The starting design was an antibody Fv modelled against an aldolase from Thalassospira, or possibly one domain of it. All structures and outcomes here were computed, with each predicted complex judged at its interface; none was measured.

Target: MSDKRLKSFAAKASHSESQHFAEVQRDFVVSIRRNRKLAHWVTEVLGLEKGNDYFSQLNDADLRAAGSDVVVDKVLADLRDRGLELSRADVKAKLEAFEHAAREEYDRENPTVP

Starting design: VH: QVQLQQSGPGLVKPSGTLSLTCAVSGAAKNYKSRYSWVRQSPGRGLEWIGGILGFPYDFYSPSLKSRVTMSVDQPKNQFSLHLTSVTAADTAVYYCARAARKDEYWGQGTLVTVSS VL: DIQLTQSPSSLSVSVGDRVTITCRASQAILDNLAWYQQKPGKAPKLLLYAASTQASGVPSRFSGSGSGTDFTLTISSLQPEDFATYYCQHSGLMQFFGGGTKVEIK

Backbone model:
């Protein structure tokens, strides 16, 4: 991940704007990292071909509505289309676990300044 | 209403750098968005150059990856394309686009000609 | 890389006709296909995403179907403003376009 554009972006903003953009960036990055973990799991569970790029598909779905329900519903539909009988609650639990892991991962890599 | 305004020079010398900027107005702040650059030529049709899915995730066409850089200025709601070492094969109409929710908006296009 | 093959490359039709355009992917892509309309001198306009979901403001006469490798765009009753070139696209972060289908007045 190139950080030149991040540094240029942050360096030209005021302190308040820099803090706001960092918070927005954190939320976006966490959601994208969550989607990568979720996509890896779905790819393995469904045996998808490597060219399928389920990560890209999840992020496209995530783009289309506020919140994560659209991602849960897409995963659930794809699993059911392939004959897997996971409940919506099971898929939501997976999403939440991967989101938690993504947030911890991001925070370790991007510690806040005391 | 969301509008994308493109700017940048329409003539670039061979081996130079093509640089374009796209300014987005009227778009809701804080929505996850995909920003893209696409070009079109008679011989190659529509060709995706690259995109940014929520800063800082950026992706590039494999065929252009070594020559392309994109950047975002989020306070100004602008994103830019830089393509280095251009040749006549890079002559095309260049479009920027932004997708969010059920909407996708495109700039009007910029004809960039690579010529001595 | 995913290759998209559209057919036909061009189509001569009359107002009111039902128009069907196909797009075939070189490998399965689930429902990750978008359709665009482009008129001469204008930018492409998104019609459908996720194979069958209409983008904002798109008339109901545009519908899409398919999953896996074979996808179809249907215009149920062609209107005068629908003469254009139509492109399929493998949608997502990496966006590969088909070669286009020109829909012309007969």
């Amino acid at each position: 991940m190139s950080d030149k554009r991040l540094k240029s972006f942050a360096a030209k903003a005021s302190h308040s704007e820099s803090q706001h953009f960092a918070e927005v960036q954190r939320d976006f990055v966490v959601s994208i990292r969550r989607n990568r973990k979720l996509a890896h799991w779905v790819t393995e569970v469904l045996g998808l071909e490597k060219g399928n790029d389920y990560f890209s598909q999840l992020n496209d779905a995530d783009l289309r509505a506020a919140g994560s329900d659209v991602v849960v519903d897409k995963v659930l539909a794809d699993l059911r289309d392939r004959g897997l009988e996971l409940s919506r609650a099971d898929v939501k639990a997976k999403l939440e676990a991967f989101e938690h892991a993504a947030r911890e991962e991001y925070d370790r890599e991007n510690p806040t300044v005391p | 209403q969301v509008q994308l305004q493109q700017s940048g020079p329409g003539l670039v010398k061979p081996s130079g750098t093509l640089s374009l900027t796209c300014a987005v107005s009227g778009a809701a702040k804080n929505y996850k968005s995909r920003y893209s650059w696409v070009r079109q030529s008679p011989g190659r049709g529509l060709e995706w150059i690259g995109g940014i899915l929520g800063f800082p995730y950026d992706f590039y066409s494999p065929s252009l990856k070594s020559r392309v850089t994109m950047s975002v200025d989020q306070p100004k709601n602008q994103f830019s394309l830089h393509l280095t070492s251009v040749t006549a094969a890079d002559t095309a109409v260049y479009y920027c686009a932004r997708a969010a929710r059920k909407d996708e908006y495109w700039g009007q296009g910029t004809l960039v000609t690579v010529s001595s | 890389d995913i290759q998209l093959t559209q057919s036909p490359s061009s189509l001569s039709v009359s107002v009111g006709d039902r128009v069907t355009i196909t797009c075939r992917a070189s490998q399965a892509i689930l429902d990750n296909l978008a359709w665009y309309q482009q008129k001469p001198g204008k930018a492409p306009k998104l019609l459908l995403y996720a194979a069958s979901t209409q983008a904002s403001g798109v008339p109901s006469r545009f519908s899409g179907s398919g999953s896996g490798t074979d996808f179809t765009l249907t215009i149920s009753s062609l209107q005068p403003e629908d003469f254009a070139t139509y492109y399929c696209q493998h949608s997502g972060l990496m966006q590969f376009f088909g070669g286009g289908t020109k829909v012309e007045i007969k």

Antibody residues are marked HC (heavy chain) or LC (light chain), and unmarked ones belong to the target. Numbering is sequential along each chain.

The Fv lay across a mostly helical surface. CDR-H2 covered V29, I32 and N59 and reached R5, with the HC framework against F9 and F21. CDR-H1 formed salt bridges with D60 and D62, while HC R101 in CDR-H3 hydrogen-bonded to L63 and R64. The LC loops met the stretch from G51 to Q57, along with K74. Each mutant was built on and compared with the best design so far, called the reference.

## HC A99G

Carrying HC A99G, the binder was predicted to bind far worse than the starting design. This CDR-H3 alanine had only grazed L63, and the mutant could not be placed reliably. So light a contact hardly explains the loss; glycine may have loosened the loop.

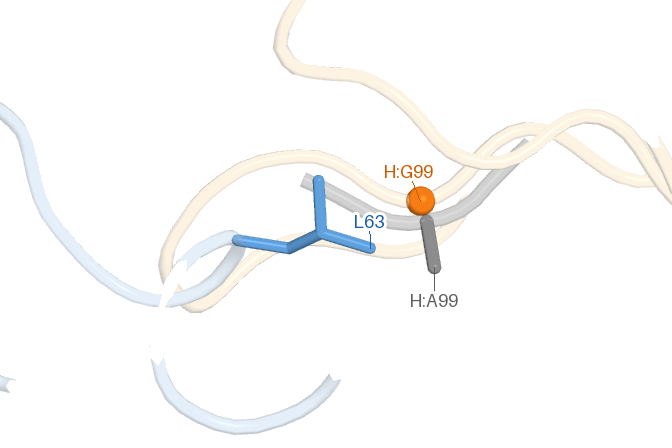
HC A99G beside target L63, with the old side chain gray, the new one orange and target residues blue. The close-ups each come from a single predicted structure, whose polar contacts are dashed; the description keeps to bonds found in a majority of the models.

## HC L53A

The way I see it, HC L53A was a large loss for predicted binding. The CDR-H2 leucine had rested against I32 and N59, and with alanine no dependable arrangement emerged. A methyl group was probably too short to fill that space.

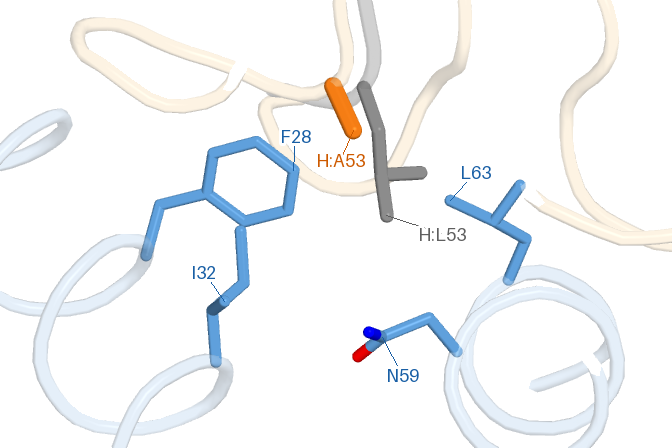
HC L53A with target F28, I32, N59 and L63.

## HC Y57D

With HC Y57D, the modelled complex appeared far less stable than the reference. The CDR-H2 tyrosine had covered V29 and I32, whereas the mutant's placement was uncertain. A small, charged side chain likely made a poor cover for these hydrophobic residues.

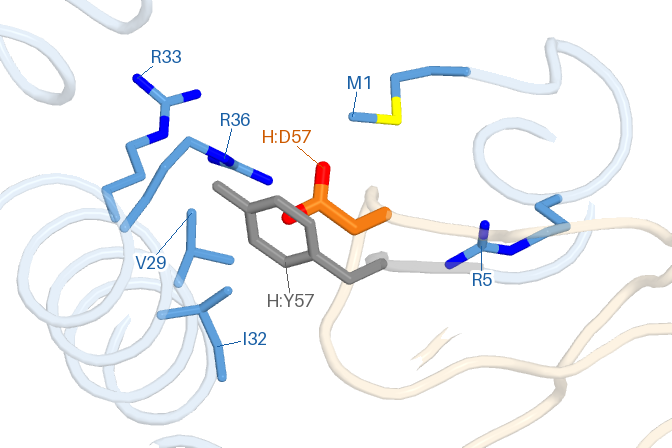
HC Y57D near target V29, I32, R33 and R36.

## HC K32R

The HC K32R mutant was predicted to bind worse than the reference. In CDR-H1, arginine kept the D62 salt bridge and met F28, but gave up lysine's hydrogen bond to S31 and its packing against I32, D62 and L63. HC F55 also left L6. The charge was unchanged, so the bulkier tip may have fitted poorly.

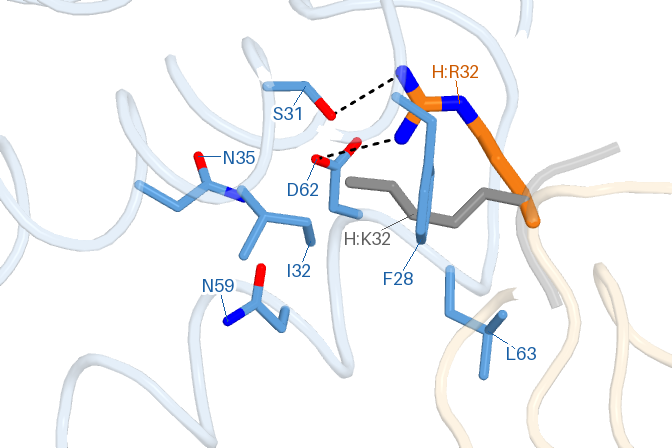
HC K32R among target F28, S31, I32, D62 and L63.

## LC S91E

I read LC S91E as a loss for predicted binding. The CDR-L3 serine had just touched D60; glutamate formed a salt bridge with R64 but brought its negative charge close to D60. HC K32 also traded its S31 hydrogen bond for bonds to the A65 and G67 backbone, and HC Y31 met V24. Repulsion from D60 plausibly outweighed the gains.

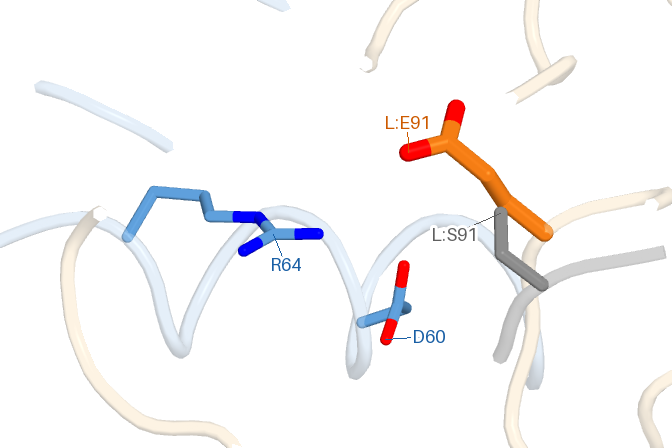
LC S91E with target D60 and R64.

## LC N32Q

Carrying LC N32Q, the complex appeared far less stable in the prediction. The CDR-L1 asparagine had nestled against Q57 and hydrogen-bonded to it, while the mutant found no convincing fit. Both side chains are amides, suggesting that length was the problem.

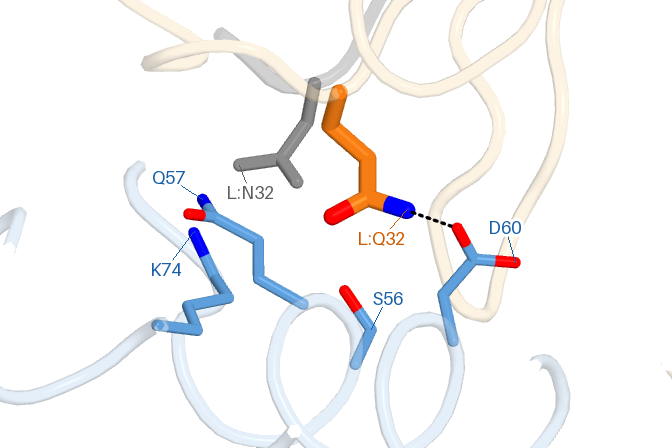
LC N32Q with target S56, Q57, D60 and K74.

## LC L30D

With LC L30D, the binder was expected to bind far worse than the reference. Leucine in CDR-L1 had leaned on Y54, and the mutant's position could not be trusted. Aspartate probably removed useful nonpolar surface while adding negative charge near D78.

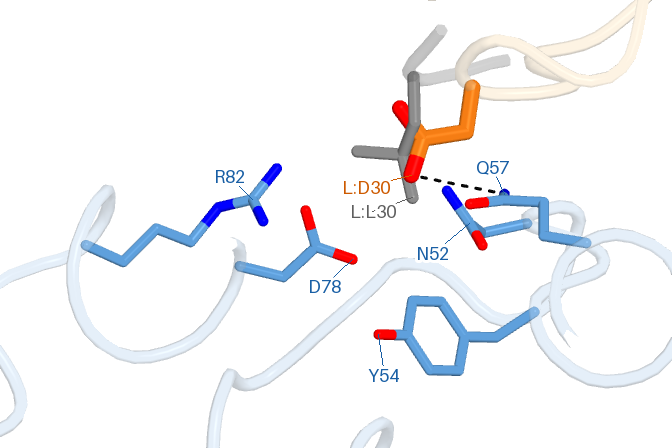
LC L30D near target Y54, Q57, D78 and R82.

## HC G54S

To my eye, HC G54S was a gain for predicted binding, and the mutant became the reference. The CDR-H2 glycine had made no lasting target contact, whereas serine brushed Q25, F28 and I32. It may have filled a small gap or steadied the loop.

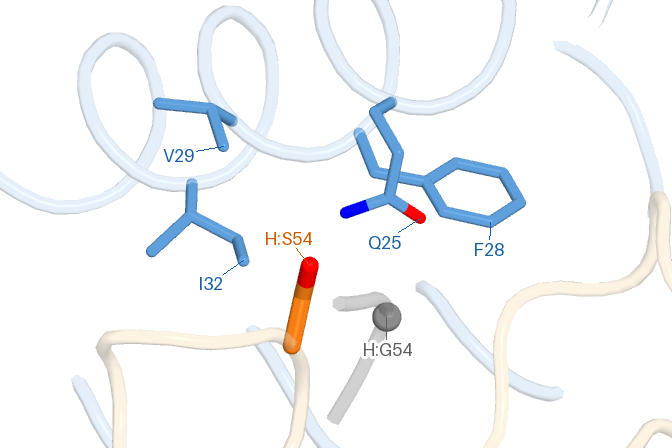
HC G54S with target Q25, F28, V29 and I32.

## LC L30H

Carrying LC L30H, the modelled complex appeared about as stable as the reference, so leucine stayed. Histidine lay against Q57 instead of Y54, and HC K32 left L63. LC D31 lost its K74 salt bridge but also escaped the like charge of D78. These shifts may have roughly cancelled.

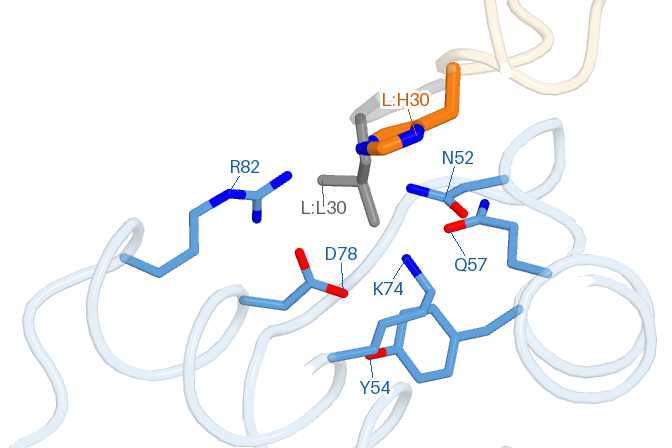
LC L30H near target Y54, Q57, K74 and D78.

## LC L93N

The LC L93N mutant was predicted to bind better, and became the reference. In CDR-L3, leucine had contacted S56 and N59; asparagine kept only S56, and HC F55 slipped off R5. The contacts do not explain the gain, though an amide may suit these polar neighbours.

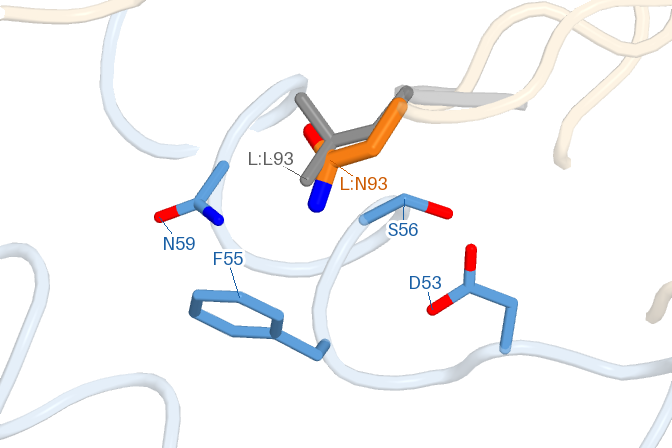
LC L93N with target D53, F55, S56 and N59.

## HC S33V

As I see it, HC S33V was a loss for predicted binding. Neither side chain at this CDR-H1 position held a target contact. HC F55 regained R5 and HC Y57 hydrogen-bonded to R33, neither of which accounts for a loss. The branched valine may have disturbed the loop.

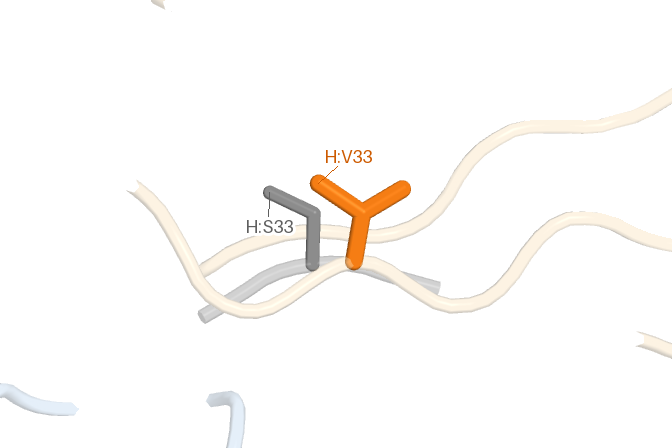
HC S33V, with no target residue close enough to draw.

## HC Y57L

With HC Y57L, the predicted complex appeared less stable than the reference. Tyrosine had lain against I32, but leucine turned to the target's F55, which HC F59 no longer touched. HC L53 picked up L63. Hydrophobicity alone was apparently no substitute for the ring.

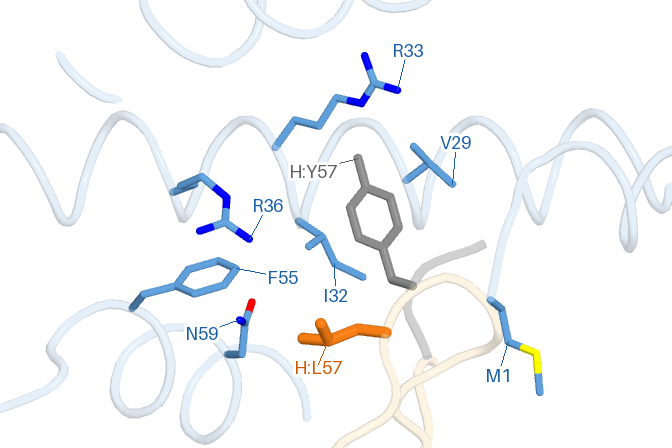
HC Y57L near target V29, I32 and F55.

## HC K29S

Carrying HC K29S, the binder was predicted to bind worse. The CDR-H1 lysine had skimmed V24 and F28, and serine made no persistent contact. Lysine's reach or charge may have mattered, though such faint contacts leave the cause uncertain.

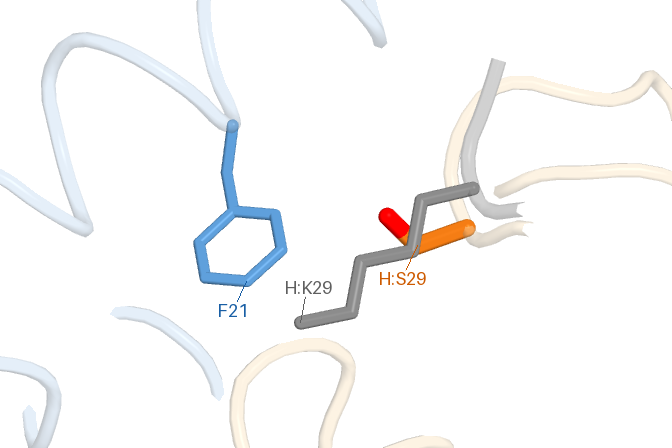
HC K29S with target F21.

## HC Y57Q

I count HC Y57Q as a loss for predicted binding. Glutamine kept the I32 contact and HC P56 gained V29, while HC F59 lost the target's F55. With aspartate and leucine also falling short, tyrosine's broad ring seemed to matter more than simply reaching I32.

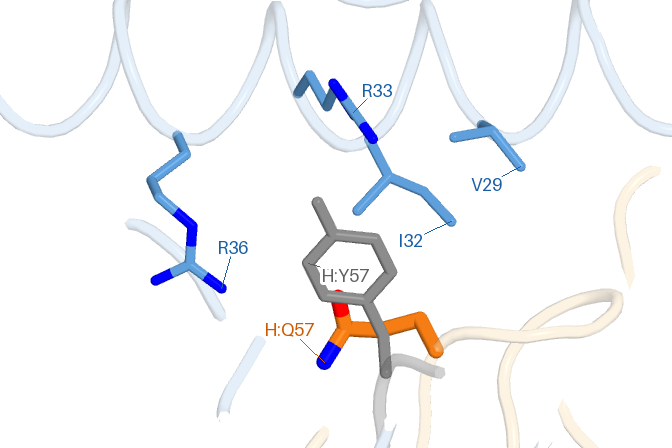
HC Y57Q with target V29, I32, R33 and R36.

## HC Y31N

With HC Y31N, the modelled complex appeared about as stable as the reference, and tyrosine stayed. Either CDR-H1 side chain only grazed F28. HC N30 gained a hydrogen bond to H20, and HC Y57 replaced HC F59 against the target's F55. This ring probably contributed little.

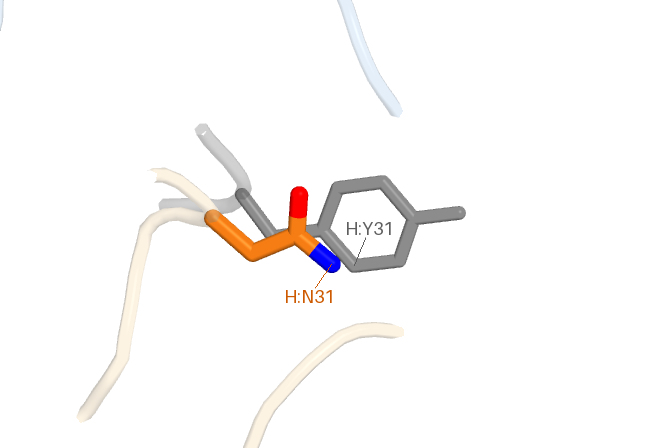
HC Y31N, with no target residue near enough to show.

## LC L30F

Carrying LC L30F, the binder was predicted to bind better, and it became the reference. Leucine had contacted Y54 and D78; phenylalanine kept both and added L46, L48 and R82, though HC F59 lost the target's F55. The large nonpolar ring likely filled a pocket that leucine had only partly occupied.

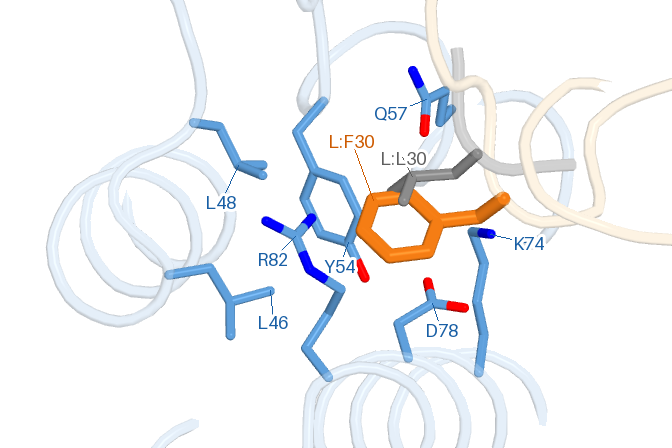
LC L30F among target L46, L48, Y54, D78 and R82.

## HC R34S

The way I see it, HC R34S was a non-event for predicted binding, and arginine stayed. In CDR-H1 it had formed a salt bridge with D60 and rested on L63, but sat near the positive R64. Serine merely brushed L63. Losing attraction and repulsion together may have evened out.

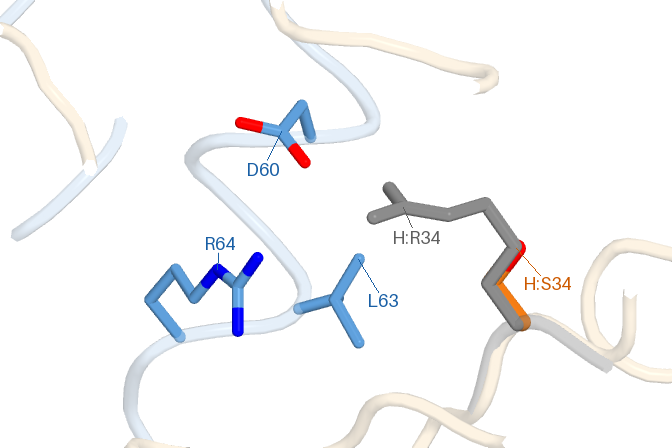
HC R34S with target D60, L63 and R64.

## LC F30N

With LC F30N, the predicted complex appeared less stable than the reference. Asparagine left phenylalanine's pocket for Q57. LC A28 and LC N32 lost their hydrogen bonds to N52 and K74, LC D31 moved away from D78, and HC Y57 gained the target's F55. As with histidine, a polar side chain settled on Q57, suggesting that the pocket preferred a nonpolar one.

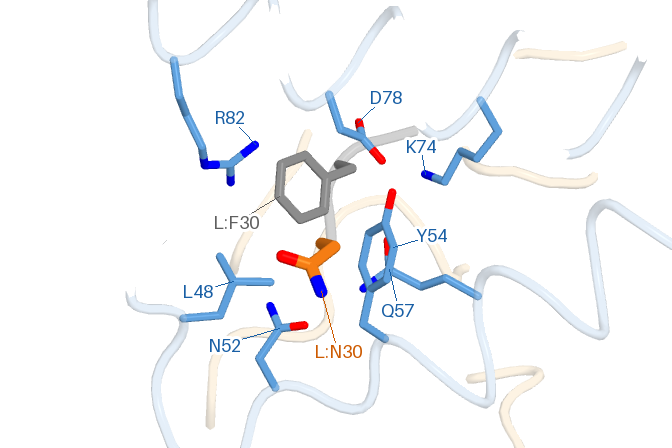
LC F30N near target L48, Y54, Q57, D78 and R82.

## Final design

The best design combined HC G54S with LC L30F/L93N. It was predicted to bind far better than the start, with a confidently modelled interface.

Final design: VH: QVQLQQSGPGLVKPSGTLSLTCAVSGAAKNYKSRYSWVRQSPGRGLEWIGGILSFPYDFYSPSLKSRVTMSVDQPKNQFSLHLTSVTAADTAVYYCARAARKDEYWGQGTLVTVSS VL: DIQLTQSPSSLSVSVGDRVTITCRASQAIFDNLAWYQQKPGKAPKLLLYAASTQASGVPSRFSGSGSGTDFTLTISSLQPEDFATYYCQHSGNMQFFGGGTKVEIK

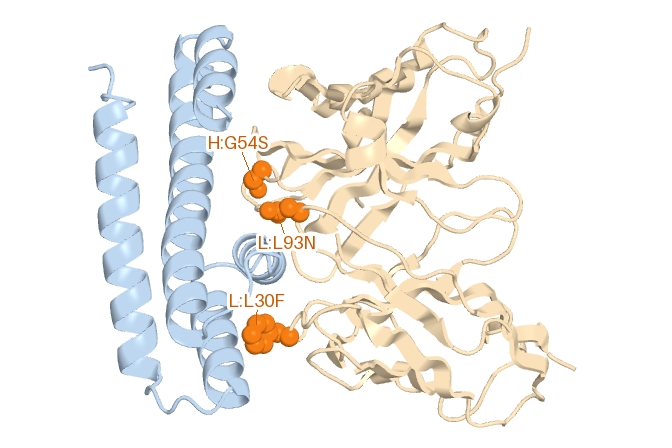
The final complex, with the target pale blue, the binder pale orange and side chains that differ from the start as orange spheres.

## What the target wants

The predictions favored nonpolar cover in two places. The pocket formed by L46, L48, Y54, D78 and R82 was best served by phenylalanine at LC 30. The surface around F28 and I32 favored leucine at HC 53, a small serine at HC 54 and tyrosine at HC 57.

The polar contacts favored particular shapes: lysine at HC 32 for D62, asparagine at LC 32 for Q57 and K74, serine at LC 91 for D60, and asparagine at LC 93 beside S56. The final model also retained the HC D58 salt bridge to R5, the LC D31 salt bridge to K74, and the HC R101 hydrogen bonds to L63 and R64, though these positions were never mutated.

The predictions argued against acids at LC 30, LC 91 and HC 57, against shortening HC L53, and against lengthening HC K32 or LC N32. They also favored keeping HC K29, HC S33 and HC A99 despite their scant target contact. HC 31 and HC 34 each tolerated a smaller polar residue, and look like the positions with the most room for change.